User: What surface does this nanobody cover on its target, the UPF0235 protein H0W35_04040 from an Actinomycetes bacterium?

Target: MEGPSTRLRLRVSPGAPRSEIVGSHGEAWKVRVAAAPESGKANRAVADLLAATFEIPRARITIVNGKTSRDKTVVVEGLTSEVAGERLSVPAGAR

Starting nanobody: EVQLLESGGGLVQPGGSLRLSCAASGRTSSILSMGWFRQAPGKGREFVATIFWRSGTTYYGDSVKGRFTISRDNSKNTAYLQMNSLRAEDTAVYYCAAELLKLTPNEVQPEPIYWGQGTQVTVSS

This is the structural model for those sequences.
Amino acid sequence: MEGPSTRLRLRVSPGAPRSEIVGSHGEAWKVRVAAAPESGKANRAVADLLAATFEIPRARITIVNGKTSRDKTVVVEGLTSEVAGERLSVPAGAR
Amino acid sequence: EVQLLESGGGLVQPGGSLRLSCAASGRTSSILSMGWFRQAPGKGREFVATIFWRSGTTYYGDSVKGRFTISRDNSKNTAYLQMNSLRAEDTAVYYCAAELLKLTPNEVQPEPIYWGQGTQVTVSS
């Protein structure tokens, strides 16, 4: 693996009107996705949301734990933890 | 863990200016960003402005772009919001917010946002 990678813990709520990062849930990032609760559709929606948020290809995003759980661990390739943190923290009203 | 002390609000005529201040104390070395949200009566909380502490990058809500300027003084751990060309619709309680993160070389975790007490800004003739 070349370049930086960053781990994120997510708490995912499917079935939302739109996909968005909404804040924190304990030590995890709370995420809503506009996808049915089926794990494959929710996982795709999570990856799409993060790719858009980080402005990177979806292929750089891997769910490494929790594929059938609301509590997911994701690895993002090509971003330092500091840069990922800033991107996750941009207020919704500023996008 | 972080305390925010706000000042600078008050009553001003339309077209006037105010400067808000937000001084952080406590574990200030972990601050990622500081900024303001506002809440008018009967409305939800609206994003106003934020400044990322290390980079100096700023973001503004659409309703305030070109009129408000956020800045920081890192030596005083203080953010400032210069509000110019004030309008009646800017009347609100303004809340300073600080976001901290837990960073390691390969992981990032959120922390809850820290909020100030709120400062009333009233724009009225």

Advisor: It covers the target's helix from S81 to S89, the tail that follows, a strand carrying R7 and R9, and the stretch from S24 to W29. Numbering is sequential along each chain, with no antibody scheme. All structures and outcomes here are computed predictions, and none comes from an assay.

User: In the binder's CDR2, F52 rests against target E86, S89 and V90. What does F52->K do?

Advisor: It is predicted to weaken binding. Lysine hydrogen-bonds to the target's E86 backbone, but the pose shifts and binder Y59 leaves target V90 and A94. A polar bond seems a poor trade for the ring's packing.

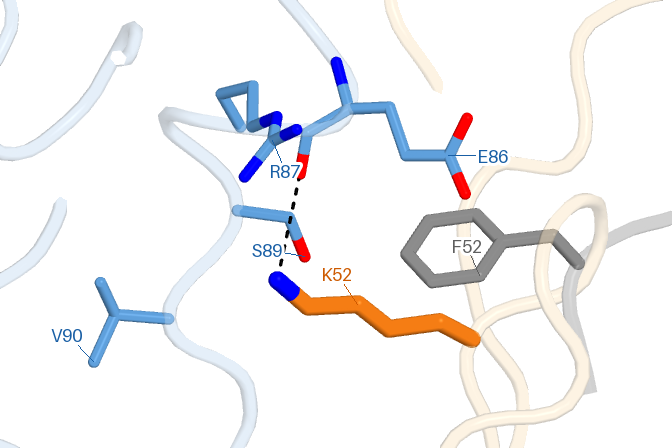
F52->K near target E86, R87, S89 and V90, with the old side chain gray, the new one orange and target residues blue. In every panel, a dashed line is a polar contact in that particular model; the text goes by what most predictions agree on, which may be fewer bonds.

User: And F52->L, a nonpolar replacement for that ring?

Advisor: Predicted binding is weaker here too. Leucine reaches only target E86, and binder E99 loses its hydrogen bond to target S89. The site probably needs a broad side chain as well as a nonpolar one.

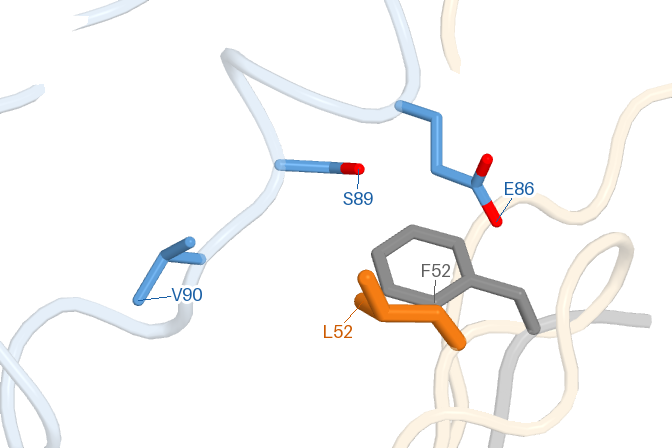
F52->L beside target E86, S89 and V90.

User: In CDR3, L101 touches target W29 and G85, L103 touches S81 and E82, and V108 makes backbone hydrogen bonds with R7 and W29. What about L101->I + L103->W + V108->F?

Advisor: The predicted effect is strongly negative. No reliable pose emerges, so there are no contacts to interpret. The larger rings may crowd the interface, but no single edit can be blamed.

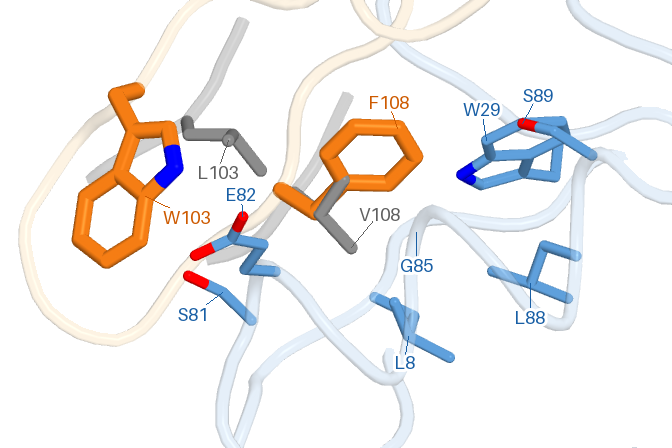
V108->F and L103->W among target L8, W29, S81, E82 and G85.

User: Y59, in CDR2, lies against target V90 and A94. How does Y59->D fare?

Advisor: It is inferior by the score. Aspartate finds no lasting partner, while binder F47 loses target A94 and binder T50 loses target P91. A short, charged side chain likely cannot cover this nonpolar part of the tail.

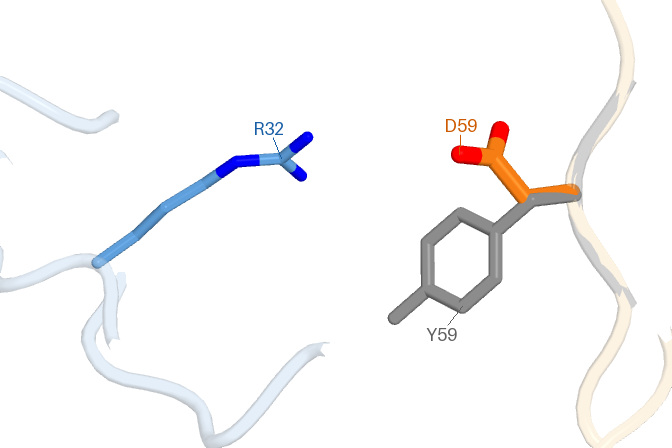
Y59->D near target R32, with the earlier binder laid onto the new pose.

User: E99, in CDR3, hydrogen-bonds to target S89. What happens with E99->L?

Advisor: This edit is predicted to strengthen binding, and it enters the working design. Leucine packs against target S89, and binder V108 gains contact with target S81. Partly burying a carboxylate may have cost more than its hydrogen bond returned.

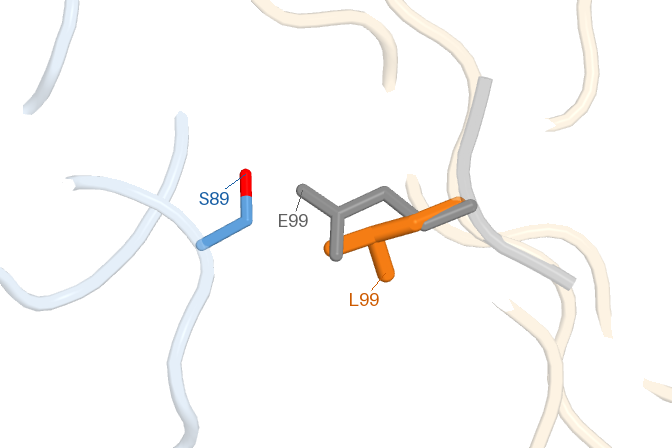
E99->L next to target S89.

User: Binder E107 leans on target R7 and now forms salt bridges with R7 and R9. What about E107->F?

Advisor: Predicted binding is weaker. The ring touches target R7, L8, R9 and T73, but the salt bridges go, as does binder T104's backbone hydrogen bond to target S81. Beside these arginines, charge pairing appears to matter more than extra packing.

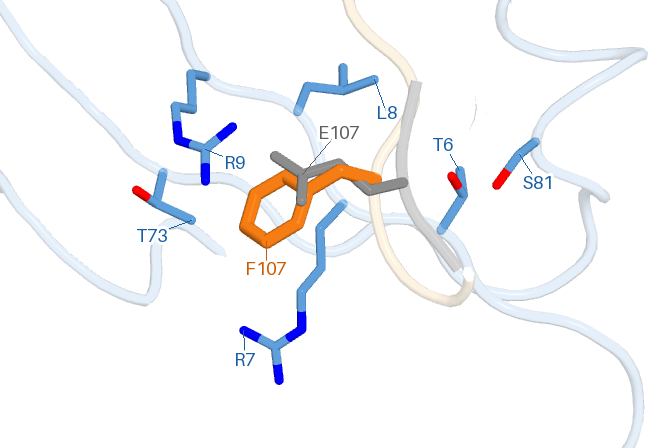
E107->F near target R7, L8, R9 and T73.

User: In CDR2, F52 covers target E86, S89 and V90, R54 pairs with E82, and S55 hydrogen-bonds to E86. What does F52->K + R54->N + S55->F give?

Advisor: It is predicted to weaken binding greatly. None of the new residues holds on to the target, and binder F47 slips off target P91 and G93. F52->K is unfavorable alone, and losing the polar links to the helix plausibly adds to that.

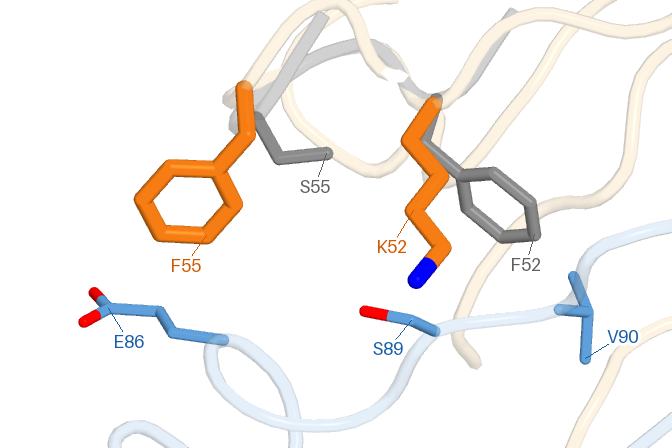
F52->K and S55->F near target E86, S89 and V90, with the earlier binder laid onto the new pose.

User: L32, in CDR1, touches target E86. How about L32->F?

Advisor: The predicted effect is positive, so F32 joins L99 in the working design. The ring covers target G85 as well as E86, although some packing elsewhere is lost. Glycine has no side chain, which probably leaves a flat spot on the helix that suits a ring.

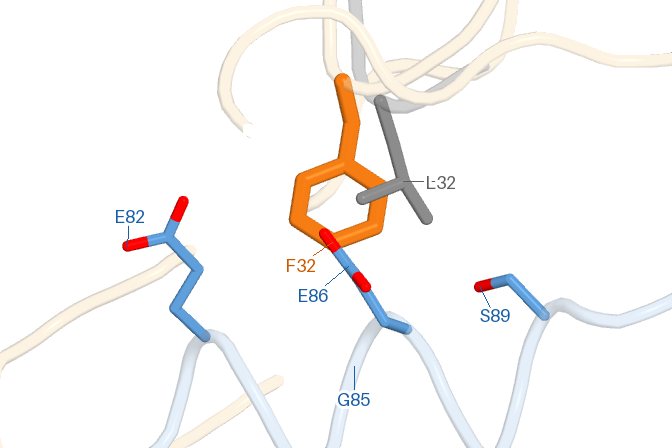
L32->F beside target E82, G85, E86 and S89.

User: S29, also in CDR1, has no steady partner on the target. What does S29->F do?

Advisor: It is far inferior by the score, and the complex cannot be placed with confidence. The contacts do not explain this, though a bulky ring might disturb the loop's shape.

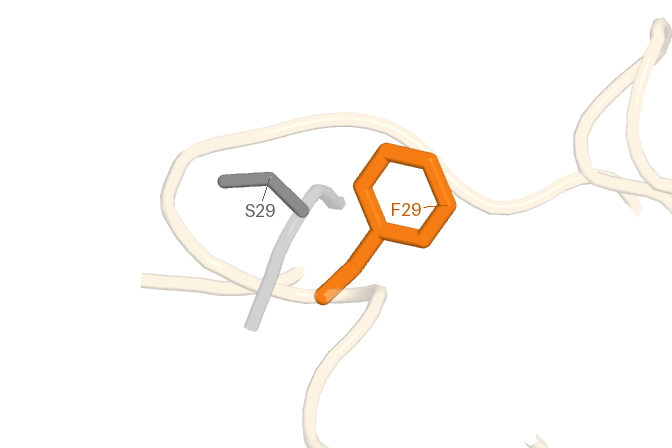
S29->F laid onto the earlier design's pose, with no target residue near enough to draw.

User: P110, in CDR3, nestles against target S24, E27, A28 and W29. What about P110->N?

Advisor: The edit is predicted to weaken binding. Asparagine keeps target S24 and W29 and adds a backbone hydrogen bond with E27, but binder V108 loses its own to target W29. Proline's rigid ring likely both fits this patch and braces the loop.

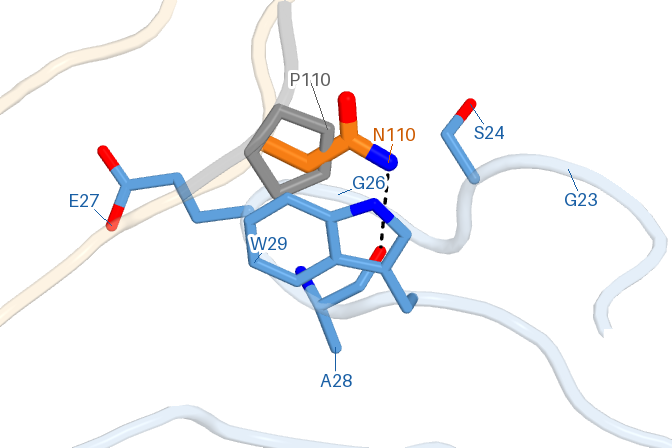
P110->N beside target S24, E27, A28 and W29.

User: Binder I31 and I113 make no stable target contact, and T57 in CDR2 only grazes target E86. What comes of I31->L + T57->R + I113->P?

Advisor: Predicted binding is stronger, and all three edits pass into the working design. R57 forms a salt bridge with target E86, while L31 and P113 still have no steady partner. The charge pair is the most visible explanation, but effects on loop shape cannot be separated from it.

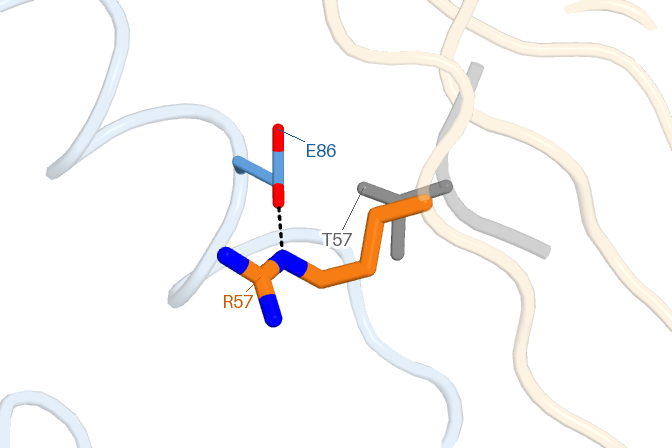
T57->R beside target E86.

User: Binder F32 sits on target G85 and E86, R57 pairs with E86, and L99 now just brushes S89. What about F32->L + R57->T + L99->K?

Advisor: The predicted effect is negative by a wide margin. L32 only skims the helix, T57 loses the salt bridge, and K99 lies against target S89. Undoing parts of earlier gains while putting a charge back at position 99 could explain it, in unknown proportions.

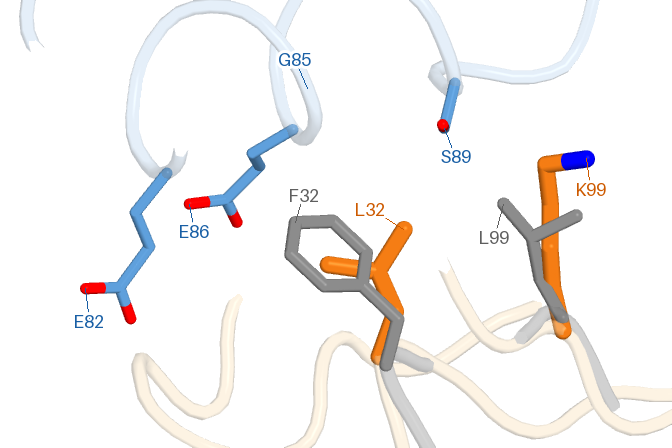
F32->L and L99->K near target E82, G85, E86 and S89.

User: Binder Y59 contacts target V90 and A94, while K102 and E111 lightly touch target E27 and S24, respectively. How does Y59->R + K102->L + E111->I compare?

Advisor: Predicted binding is essentially unchanged, and the working design stays as it is. R59 lies against target V90 and R95, L102 and I111 have no lasting contact, and binder F52 loses target S89 and V90. Arginine's long chain may supply packing that aspartate cannot, though gains and losses could be cancelling.

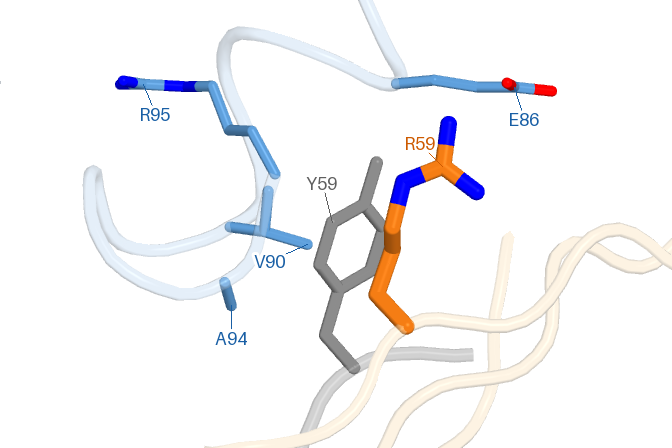
Y59->R near target E86, V90, A94 and R95.

User: What does F32->Y do to the ring lying on target G85 and E86?

Advisor: Predicted binding is much weaker. Tyrosine keeps that packing and adds hydrogen bonds to the backbone of target E82 and E86, so the contacts alone do not account for the drop. Perhaps the hydroxyl is costly to bury so close to the helix.

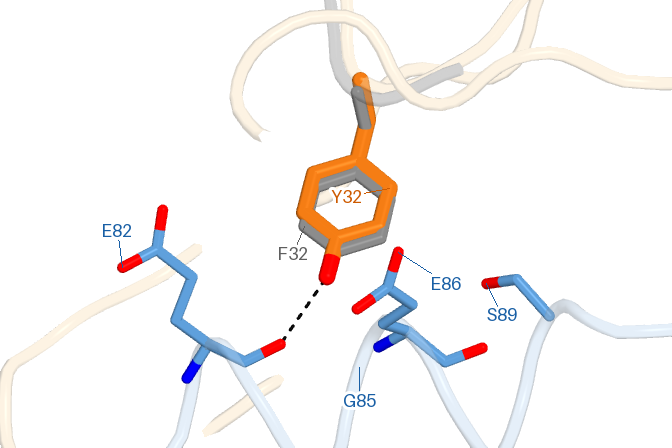
F32->Y beside target E82, G85, E86 and S89.

User: Binder F32 covers target G85 and E86, R54 pairs with E82, and P110 fills the patch from S24 to W29. What about F32->L + R54->D + P110->D?

Advisor: That design is far inferior by the score and yields no trustworthy pose. The aspartates would bring negative charge near target E82 and E27, and the ring over G85 is gone. Any of these could contribute.

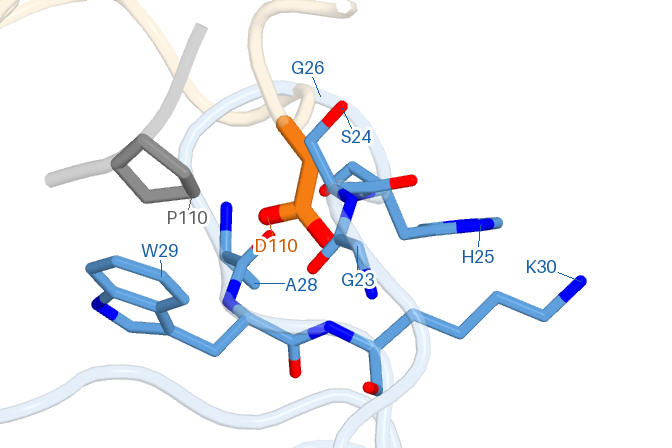
P110->D near target S24, A28 and W29, with the variant laid onto the earlier design's pose.

User: Binder R57 pairs with target E86, L101 touches W29 and G85, and P110 meets S24, E27, A28 and W29. What does R57->K + L101->K + P110->M do?

Advisor: It is predicted to weaken binding sharply. K57 keeps the salt bridge, but K101 merely grazes target E82 and M110 retains only W29. Binder L103 and T104 also lose target S81, and binder E107 loses its bridge to R7. This suggests a loosened CDR3, though the edits are not isolated.

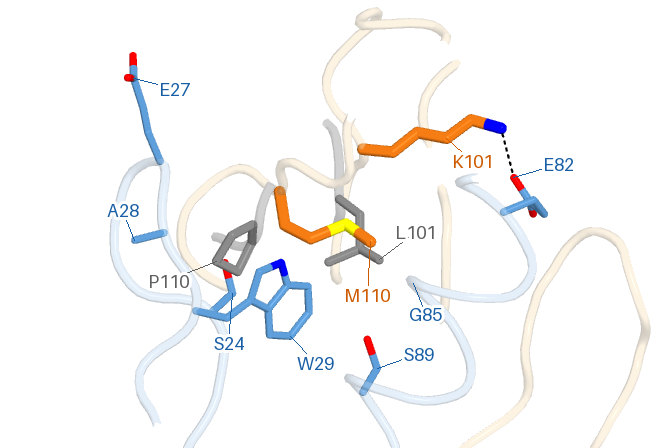
P110->M and L101->K among target S24, E27, A28, W29, E82 and G85.

User: Which design is best overall?

Advisor: The working design, carrying I31->L + L32->F + T57->R + E99->L + I113->P. Its predicted binding is far stronger than the starting nanobody's, and its interface is modelled with confidence.

Final nanobody: EVQLLESGGGLVQPGGSLRLSCAASGRTSSLFSMGWFRQAPGKGREFVATIFWRSGRTYYGDSVKGRFTISRDNSKNTAYLQMNSLRAEDTAVYYCAALLLKLTPNEVQPEPPYWGQGTQVTVSS

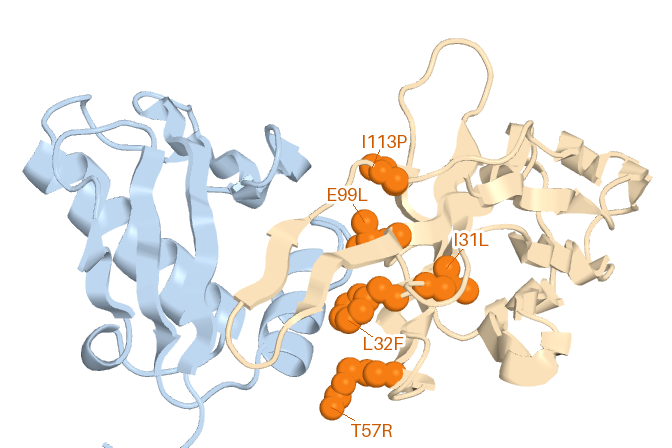
The whole final complex, with the target pale blue, the binder pale orange and side chains that differ from the start as orange spheres.

User: What does this target want from a binder?

Advisor: On the target's helix, the predictions favor phenylalanine at binder positions 32 and 52, covering G85, E86, S89 and V90, and leucine over glutamate at 99. Binder R54 and R57 complement the target's acidic E82 and E86, although neither is varied alone. Along the tail, binder F47 and Y59 provide broad packing.

In CDR3, the predictions favor an acidic residue at 107 facing target R7 and R9, and proline at 110 beside target W29. The best design also keeps aliphatic L101, L103 and V108, along with backbone hydrogen bonds to target R7, W29 and S81.

They disfavor tyrosine at binder position 32, leucine or lysine at 52, aspartate at 59, and phenylalanine at 29 or 107. An added hydrogen bond is no reason in itself to make an edit, since those at 32, 52 and 110 all come with weaker predicted binding.